An exposed leucine sits among the acidic side chains of a helical surface on the target, a DNA primase from Lachnospiraceae. Facing it is a 74-residue minibinder that engages the site with two helices. Every structure here, and every gain, loss or tie, is calculated rather than measured.

Target sequence: MRLFEAVKVNVTASQAAAYCGFTPNRSKMICCPFHNDKHPSMKVDRRYYCFGCGEHGDAIDFVAKYYDLSLKDAAMKLADDFGIDYDRKIPASIEIKRAQIKQNQDRLQKEQIRDLCKELSELHSFLREKKQQPVTNGNFTILKSYIDDFEYVDYLYEHYILEASDQTRKQDYKHVLEEVIRIERKYGKEYNGRSIQNVGIVGEKQAI

Starting binder: GEEELERAKQRLKAAKKRLMEVIAERDEELEAAKGDPKRTAIVKAKYAPIYEVALEKWVKELEIYNRIFLALLS

Modelled complex:
Amino acid sequence: MRLFEAVKVNVTASQAAAYCGFTPNRSKMICCPFHNDKHPSMKVDRRYYCFGCGEHGDAIDFVAKYYDLSLKDAAMKLADDFGIDYDRKIPASIEIKRAQIKQNQDRLQKEQIRDLCKELSELHSFLREKKQQPVTNGNFTILKSYIDDFEYVDYLYEHYILEASDQTRKQDYKHVLEEVIRIERKYGKEYNGRSIQNVGIVGEKQAI
Amino acid sequence: GEEELERAKQRLKAAKKRLMEVIAERDEELEAAKGDPKRTAIVKAKYAPIYEVALEKWVKELEIYNRIFLALLS
Repeated sequence: MRLFEAVKVNVTASQAAAYCGFTPNRSKMICCPFHNDKHPSMKVDRRYYCFGCGEHGDAIDFVAKYYDLSLKDAAMKLADDFGIDYDRKIPASIEIKRAQIKQNQDRLQKEQIRDLCKELSELHSFLREKKQQPVTNGNFTILKSYIDDFEYVDYLYEHYILEASDQTRKQDYKHVLEEVIRIERKYGKEYNGRSIQNVGIVGEKQAI
Repeated sequence: GEEELERAKQRLKAAKKRLMEVIAERDEELEAAKGDPKRTAIVKAKYAPIYEVALEKWVKELEIYNRIFLALLS
């Protein structure tokens, strides 16, 4: 049942008047709210009619005039406040636009997750290579750092790439991204340049 | 597609498990050789080629899995 029909069937002018604070007497009369009325001059039943000023209508007309609303807004107000169900037709063009927006958001999220998985795999490879250096007197502290961070990044790889569902990757995206960025920043020039010989590799990270 | 990814995942897991087993076996023998430099050197020489094979296998399976996974994730 469409909005206006649903409200007209379910709400009388008497009910609308009471809703607005005008309780009908035993003769179904109220003081008219639409002119300066000292005595009950408006009959309210299924519809209303004022014998003083000639104002008349249904429940929707009453609420629209009393609250200074459009007929549509008055009908929606009554439907909401009286708990009236009605058919909510959304224009097909709006439905298509909403679907397109959601599809674009889903595509962007998939691209972000794919980029993070690629960055995580690259960080994993970098740390794996660095941790395999021989221990020397000059490199103990940095080598320990590579080993400890590789253990954590290997855990992140198993969690986010191997074992995660699509839903888990969406849920954990922000946390894993923050950890990857933190570790990348820790190794700064060494990671982003990977060596002076690999100057072109730096440009791959700028587009993200 | 999905079957290839699952097979690559299982090979990757197996390669990592083998690498961890090699490390654990080596570390057990190194602990038993603790305090004996000659035995320690023998254990290191024994496990060096075994470790390198296991490591190379794991790296190869990582590269295969990553390629398939990233292609299917798009």

That leucine is the target's Leu162, and the binder surrounds it with Lys9, Leu12 and Tyr65. Lysines on the binder's first helix pair with the target's Asp154, Glu158 and Glu163, while its second helix presents mostly hydrophobic side chains. Each round alters the working design, the best binder so far, and is judged against it. All changes are in the binder.

Q: Is binding better after Glu56→Gly/Tyr65→Phe/Leu70→Phe, or not?

A: Better, by prediction, and this becomes the working design. All three sit on the second helix. Leu70 lies against the target's Arg114 and Cys117; the broader Phe70 covers Cys117, Lys118 and Ser121, keeping a backbone hydrogen bond to Arg114. Position 65 sheds its hydroxyl and stays on the target's nonpolar Ile161 and Leu162, while position 56 has no lasting contact before or after. Either phenylalanine may help, but the effects cannot be separated.

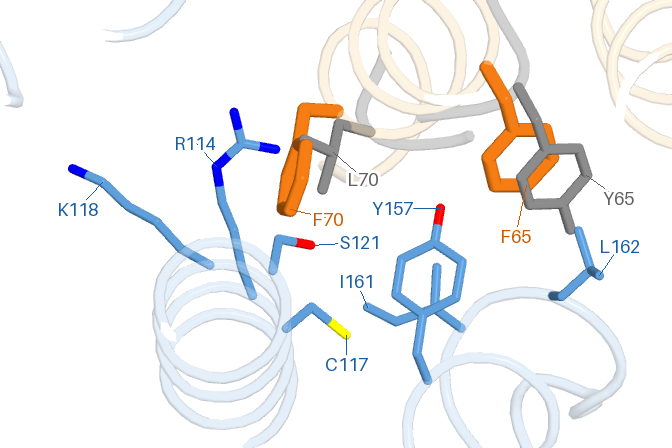
Leu70→Phe and Tyr65→Phe near target Cys117, Lys118, Ser121, Ile161 and Leu162, with old side chains gray, new ones orange and target residues blue. Throughout, dashed lines are the polar contacts of just the one model drawn; the discussion ignores those that don't recur across predictions.

Q: If we swap in Glu63→Lys, does the binder hold onto the target any differently?

A: Not really; the predicted hold is about the same. Neither side chain at this second-helix position settles against the target, which probably explains why reversing the charge matters so little. The working design keeps Glu63.

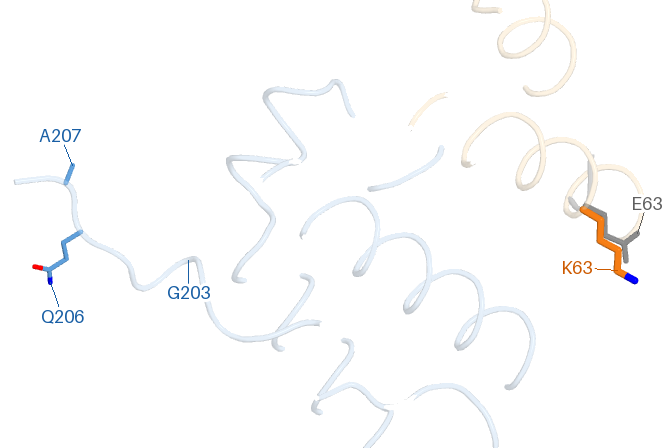
Glu63→Lys, with target Gly203, Gln206 and Ala207.

Q: I need a binder at least as good as the working design. Does Glu63→Asp clear that bar?

A: Yes, it is predicted to roughly match it. The shorter acid, like glutamate, finds no regular partner on the target. With nothing gained, the change is not carried forward.

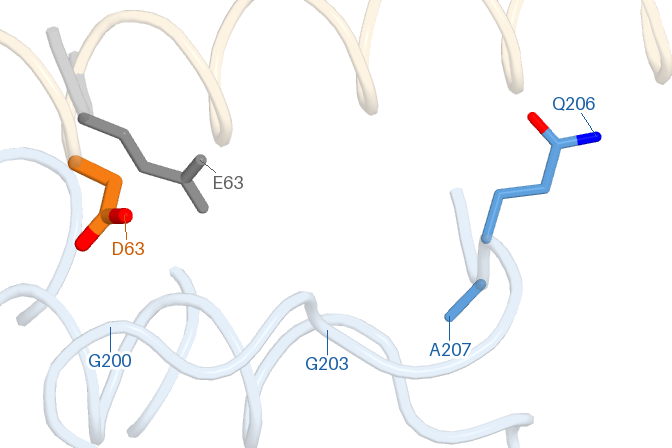
Glu63→Asp, with target Gly200, Gly203, Gln206 and Ala207.

Q: Does Leu12→Ile confer improved recognition of the target?

A: No; computed recognition is essentially unaffected. Both isomers reach from the first helix to the target's Leu162, so either hydrophobic shape seems to serve. Elsewhere, binder Leu62 leaves target His124 and binder Phe70 leaves target Ser121, at no evident cost. Leu12 stays.

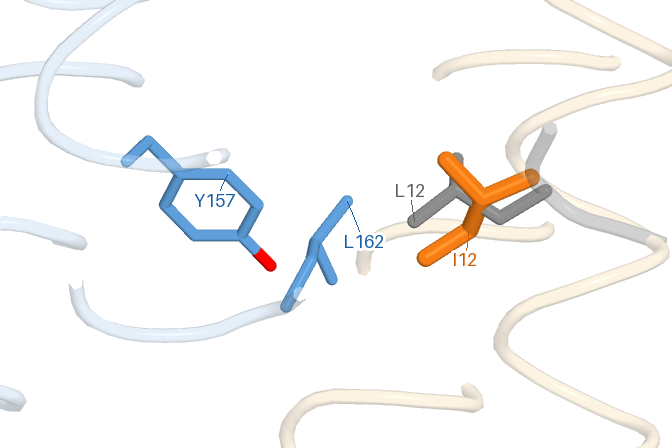
Leu12→Ile beside target Tyr157 and Leu162.

Q: After Leu73→Met, is binding better or not?

A: Yes, modelled binding is better. Near the end of the second helix, leucine rests on the target's Arg114 and Cys117. Methionine keeps both and also reaches Ile113, suggesting that its longer, flexible chain covers more nonpolar surface. Met73 joins the working design.

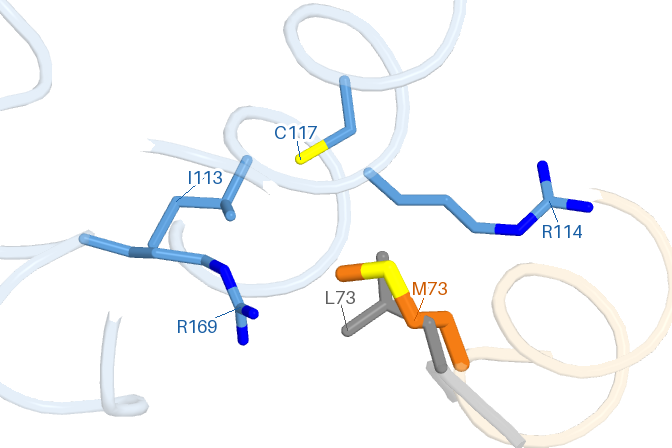
Leu73→Met among target Ile113, Arg114, Cys117 and Arg169.

Q: With Phe65→Ile swapped in, does the binder hold on any differently?

A: Yes, its predicted hold is far weaker. The phenyl ring spans the target's Ile161 and Leu162, whereas isoleucine meets only Leu162. Binder Lys13 also loses its salt bridge to target Glu163, and binder Asn66 no longer leans on target Tyr157. Being hydrophobic is apparently not enough without the ring's reach. Phe65 stays.

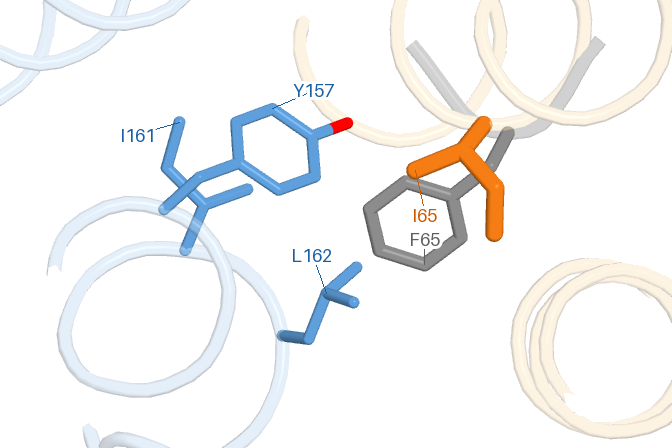
Phe65→Ile facing target Tyr157, Ile161 and Leu162.

Q: I need to at least equal the working design. Does Trp58→Gln/Val59→Trp/Met73→Glu manage that?

A: No, it is predicted to fall far short and is set aside. On the second helix, Trp58 nestles against the target's His124, Arg128 and Phe150, and glutamine maintains none of this. Trp59 merely meets target Arg128, as valine does. Glu73 keeps target Arg114 but gives up Ile113 and Cys117. Binder Asn66 trades its packing against target Tyr157 for a hydrogen bond to Ser121. Lost nonpolar coverage at 58 and 73 is a likely cause, in unknown shares.

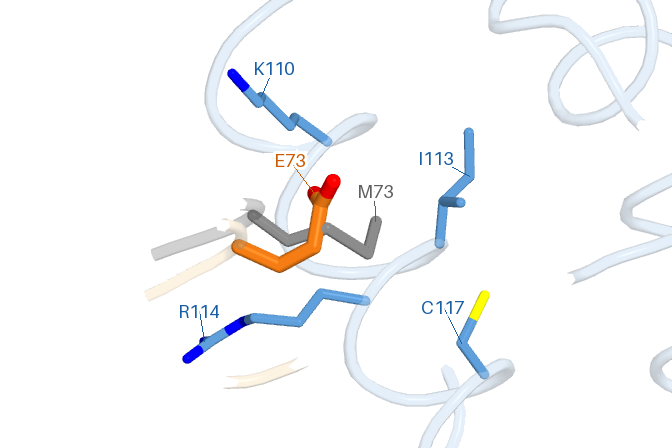
Met73→Glu, with target Lys110, Ile113, Arg114 and Cys117.

Q: Does Lys9→Ser/Val59→Asp/Met73→Glu improve recognition of the target?

A: No, modelled recognition worsens greatly. Lys9 lies along the target's Leu162, hydrogen-bonds to its backbone and pairs with Glu163; the short serine does none of these. Glu73 again retains only target Arg114. There are gains: Asp59 adds a salt bridge to target Arg128, binder Leu55 settles on target Gln132, and binder Asn66 hydrogen-bonds to target Ser121. They appear insufficient to offset the losses, and the working design stands.

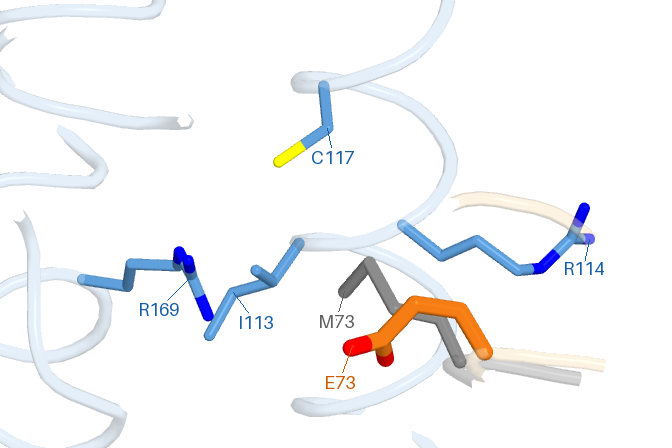
Met73→Glu, with target Ile113, Arg114, Cys117 and Arg169.

Q: Is binding better after Leu55→Asn, or not?

A: Better, the prediction says, and Asn55 enters the working design. Both side chains at this second-helix position only graze the target's Gln132, and binder Asn66 stops packing against target Tyr157. A polar residue may suit this fringe of the interface, but the contacts do not explain the gain.

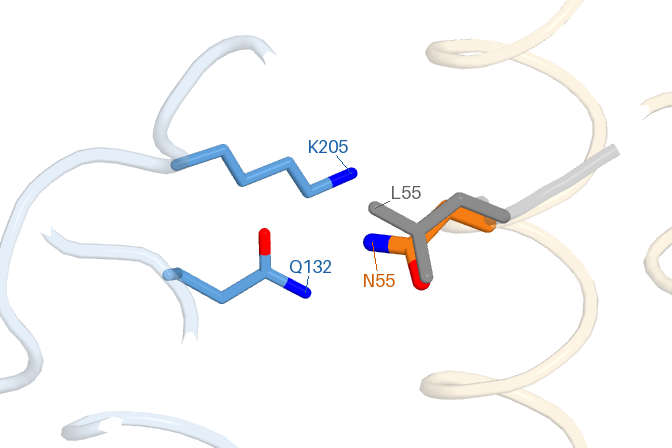
Leu55→Asn, with target Gln132 and Lys205.

Q: If we swap in Lys13→His/Lys16→His/Leu62→Phe, does the hold on the target differ?

A: Yes, the computed hold weakens, so none is kept. His13 replaces a salt bridge to the target's Glu163 with hydrogen bonds to Glu158 and Glu163. His16 loses the bridges to target Asp154 and Glu158 and just brushes Asp154. Phe62 retains target His124 and Tyr157 but not Arg128, while binder Asn55 gains a hydrogen bond to target Gln132. Histidine is shorter than lysine and mostly uncharged, so it plausibly suits this acidic patch less well, though Phe62 may contribute.

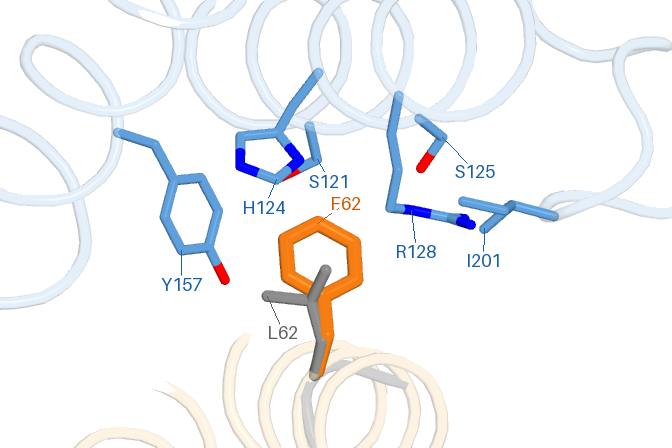
Leu62→Phe near target Ser121, His124, Arg128 and Tyr157.

Q: The bar is a binder no worse than the working design. Does Lys9→Arg/Phe69→Tyr/Ser74→Asp clear it?

A: No, predicted binding misses by a wide margin. Arg9 preserves lysine's contacts with the target's Leu162 but lacks the salt bridge to Glu163. Tyr69, on the second helix, keeps the ring against target Cys117, Ile161 and Arg169 and adds a hydrogen bond to Arg169. The terminal residue 74 skims target Arg114 either way, and binder Asn66 regains its packing with target Tyr157. The missing bridge or the cost of burying a hydroxyl may matter, but these modest differences hardly account for so large a drop. The working design stands.

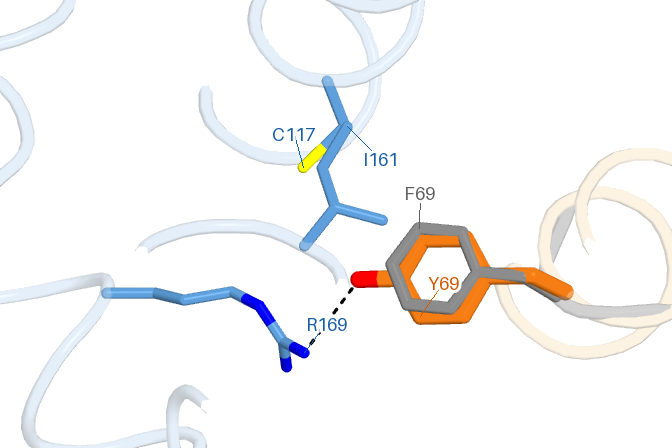
Phe69→Tyr beside target Cys117, Ile161 and Arg169.

Q: Does Lys16→Tyr/Asn66→Leu/Phe69→Leu confer improved recognition?

A: No, recognition is expected to be far worse, and the variant is dropped. Tyr16 abandons the target's Asp154 and Glu158 for His124. Leu66 cannot make asparagine's hydrogen bonds to target Ser121 and Tyr157 and has only glancing contact. Leu69 keeps target Arg169 but loses Cys117 and Ile161.

The whole binder shifts: its Leu19 now meets target Arg128, and its Ile23 and Arg26 meet target Gln132. Meanwhile its Lys9 loses the hydrogen bond to target Leu162, and its Trp58 and Leu62 part from target Phe150 and His124, respectively. Together, the replaced residues probably help set the binder's position.

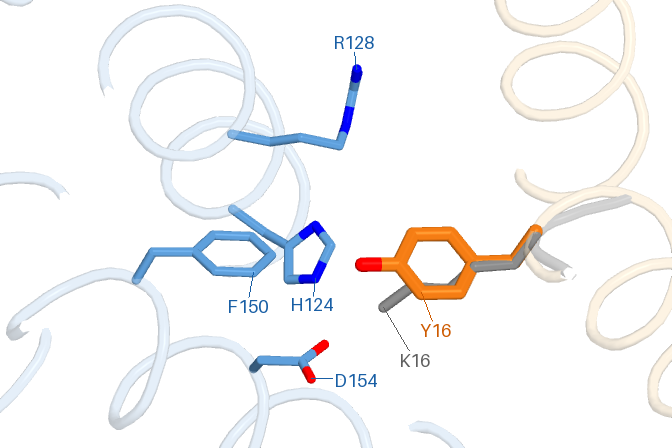
Lys16→Tyr, with the old binder laid onto the new pose, near target His124, Arg128, Phe150 and Asp154.

Q: Is binding better with Phe65→Trp, or not?

A: Not better; it is predicted to be much worse. Tryptophan still touches the target's Ile161 and Leu162, but binder Lys9 no longer lies against Leu162. The larger ring may crowd this corner. Since the smaller isoleucine also fares badly, fit seems to matter more than bulk, and Phe65 stays.

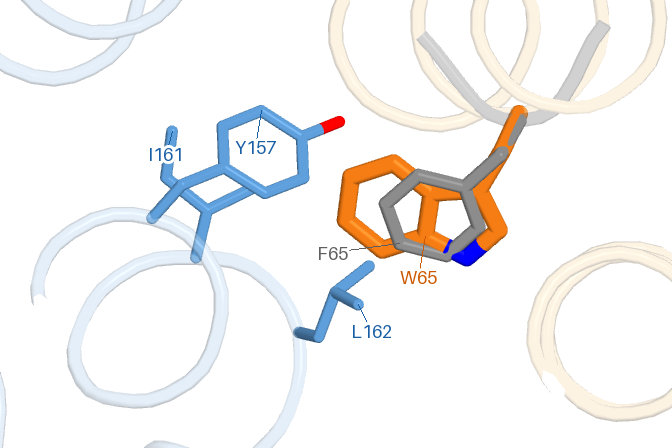
Phe65→Trp facing target Tyr157, Ile161 and Leu162.

Q: If we swap in Lys16→Arg, does the binder hold on any differently?

A: Yes, it loses hold in the model. Lysine bridges to both Asp154 and Glu158 of the target, while arginine pairs only with Asp154. The charge is unchanged, so the geometry of lysine's compact tip probably suits these acids better. Lys16 stays.

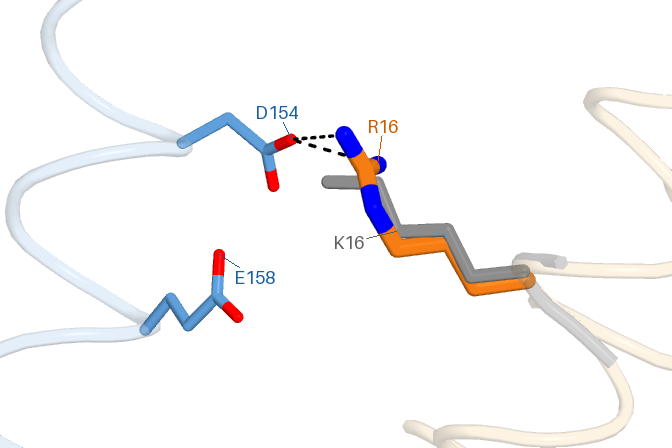
Lys16→Arg beside target Asp154 and Glu158.

Q: I need something at least as good as the working design. Does Lys13→His/Phe65→Trp/Phe70→Ile qualify?

A: No, it is computed to fall far short and is not kept. In the working design, Lys13 pairs with target Glu163, Phe65 covers target Ile161 and Leu162, and Phe70 covers target Cys117, Lys118 and Ser121. The variant cannot be placed reliably on the target, so its contacts are unknown. Trp65 is a suspect, given its effect alone, but the other changes may add to it.

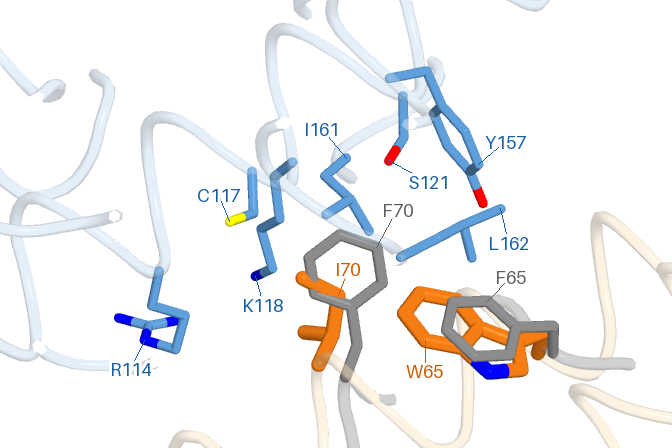
Phe70→Ile and Phe65→Trp, with target Cys117, Lys118, Ser121, Ile161 and Leu162.

Q: Does Phe69→Gln improve recognition of the target?

A: No, predicted recognition worsens. Phenylalanine fits against the target's Cys117, Ile161 and Arg169, whereas glutamine scarcely reaches the latter two. Binder Leu12 also leaves target Leu162, and binder Phe65 leaves target Ile161. New packing of binder Asn66 with target Tyr157 and binder Met73 with target Arg169 does not make up the difference. A polar amide seems a poor substitute for the ring, so Phe69 stays.

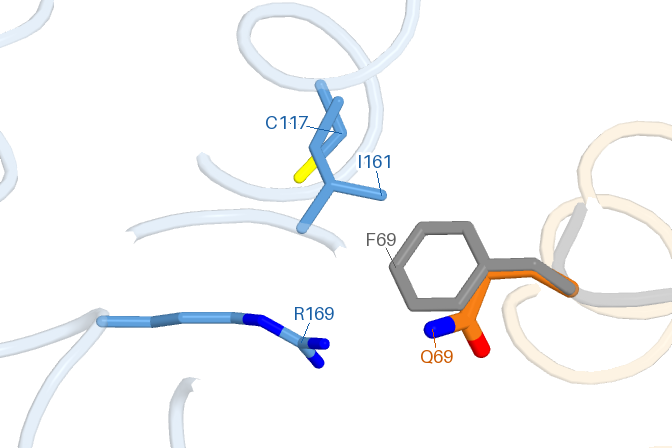
Phe69→Gln beside target Cys117, Ile161 and Arg169.

The best design overall carries Leu55→Asn/Glu56→Gly/Tyr65→Phe/Leu70→Phe/Leu73→Met. It is predicted to bind far better than the start, and its interface is modelled with confidence.

Final binder: GEEELERAKQRLKAAKKRLMEVIAERDEELEAAKGDPKRTAIVKAKYAPIYEVANGKWVKELEIFNRIFFALMS

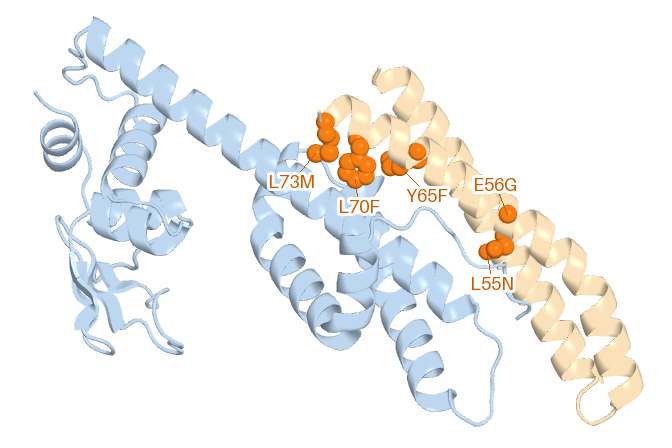
The final complex, with the target pale blue, the binder pale orange and side chains that differ from the start as orange spheres.

For this target, the predictions favor a positively charged first helix beside a largely hydrophobic second one. On the first, they favor lysines at 9 and 13 for the target's Glu163 and at 16 for its Asp154 and Glu158, with leucine or isoleucine at 12 against its Leu162.

On the second helix, they favor phenylalanine at 65 over the target's Ile161 and Leu162, phenylalanine at 69 and methionine at 73. Trp58, Leu62, Phe70 and the hydrogen-bonding Asn66 complete the main modelled surface, though none is tested alone. At the margins, asparagine is preferred to leucine at 55, and position 63 accepts either charge.

The predictions argue against isoleucine or tryptophan at 65, glutamine at 69 and even arginine at 16. They also disfavor combinations that replace the interface lysines or put polar side chains at 58 and 73, even when a new hydrogen bond or salt bridge appears elsewhere.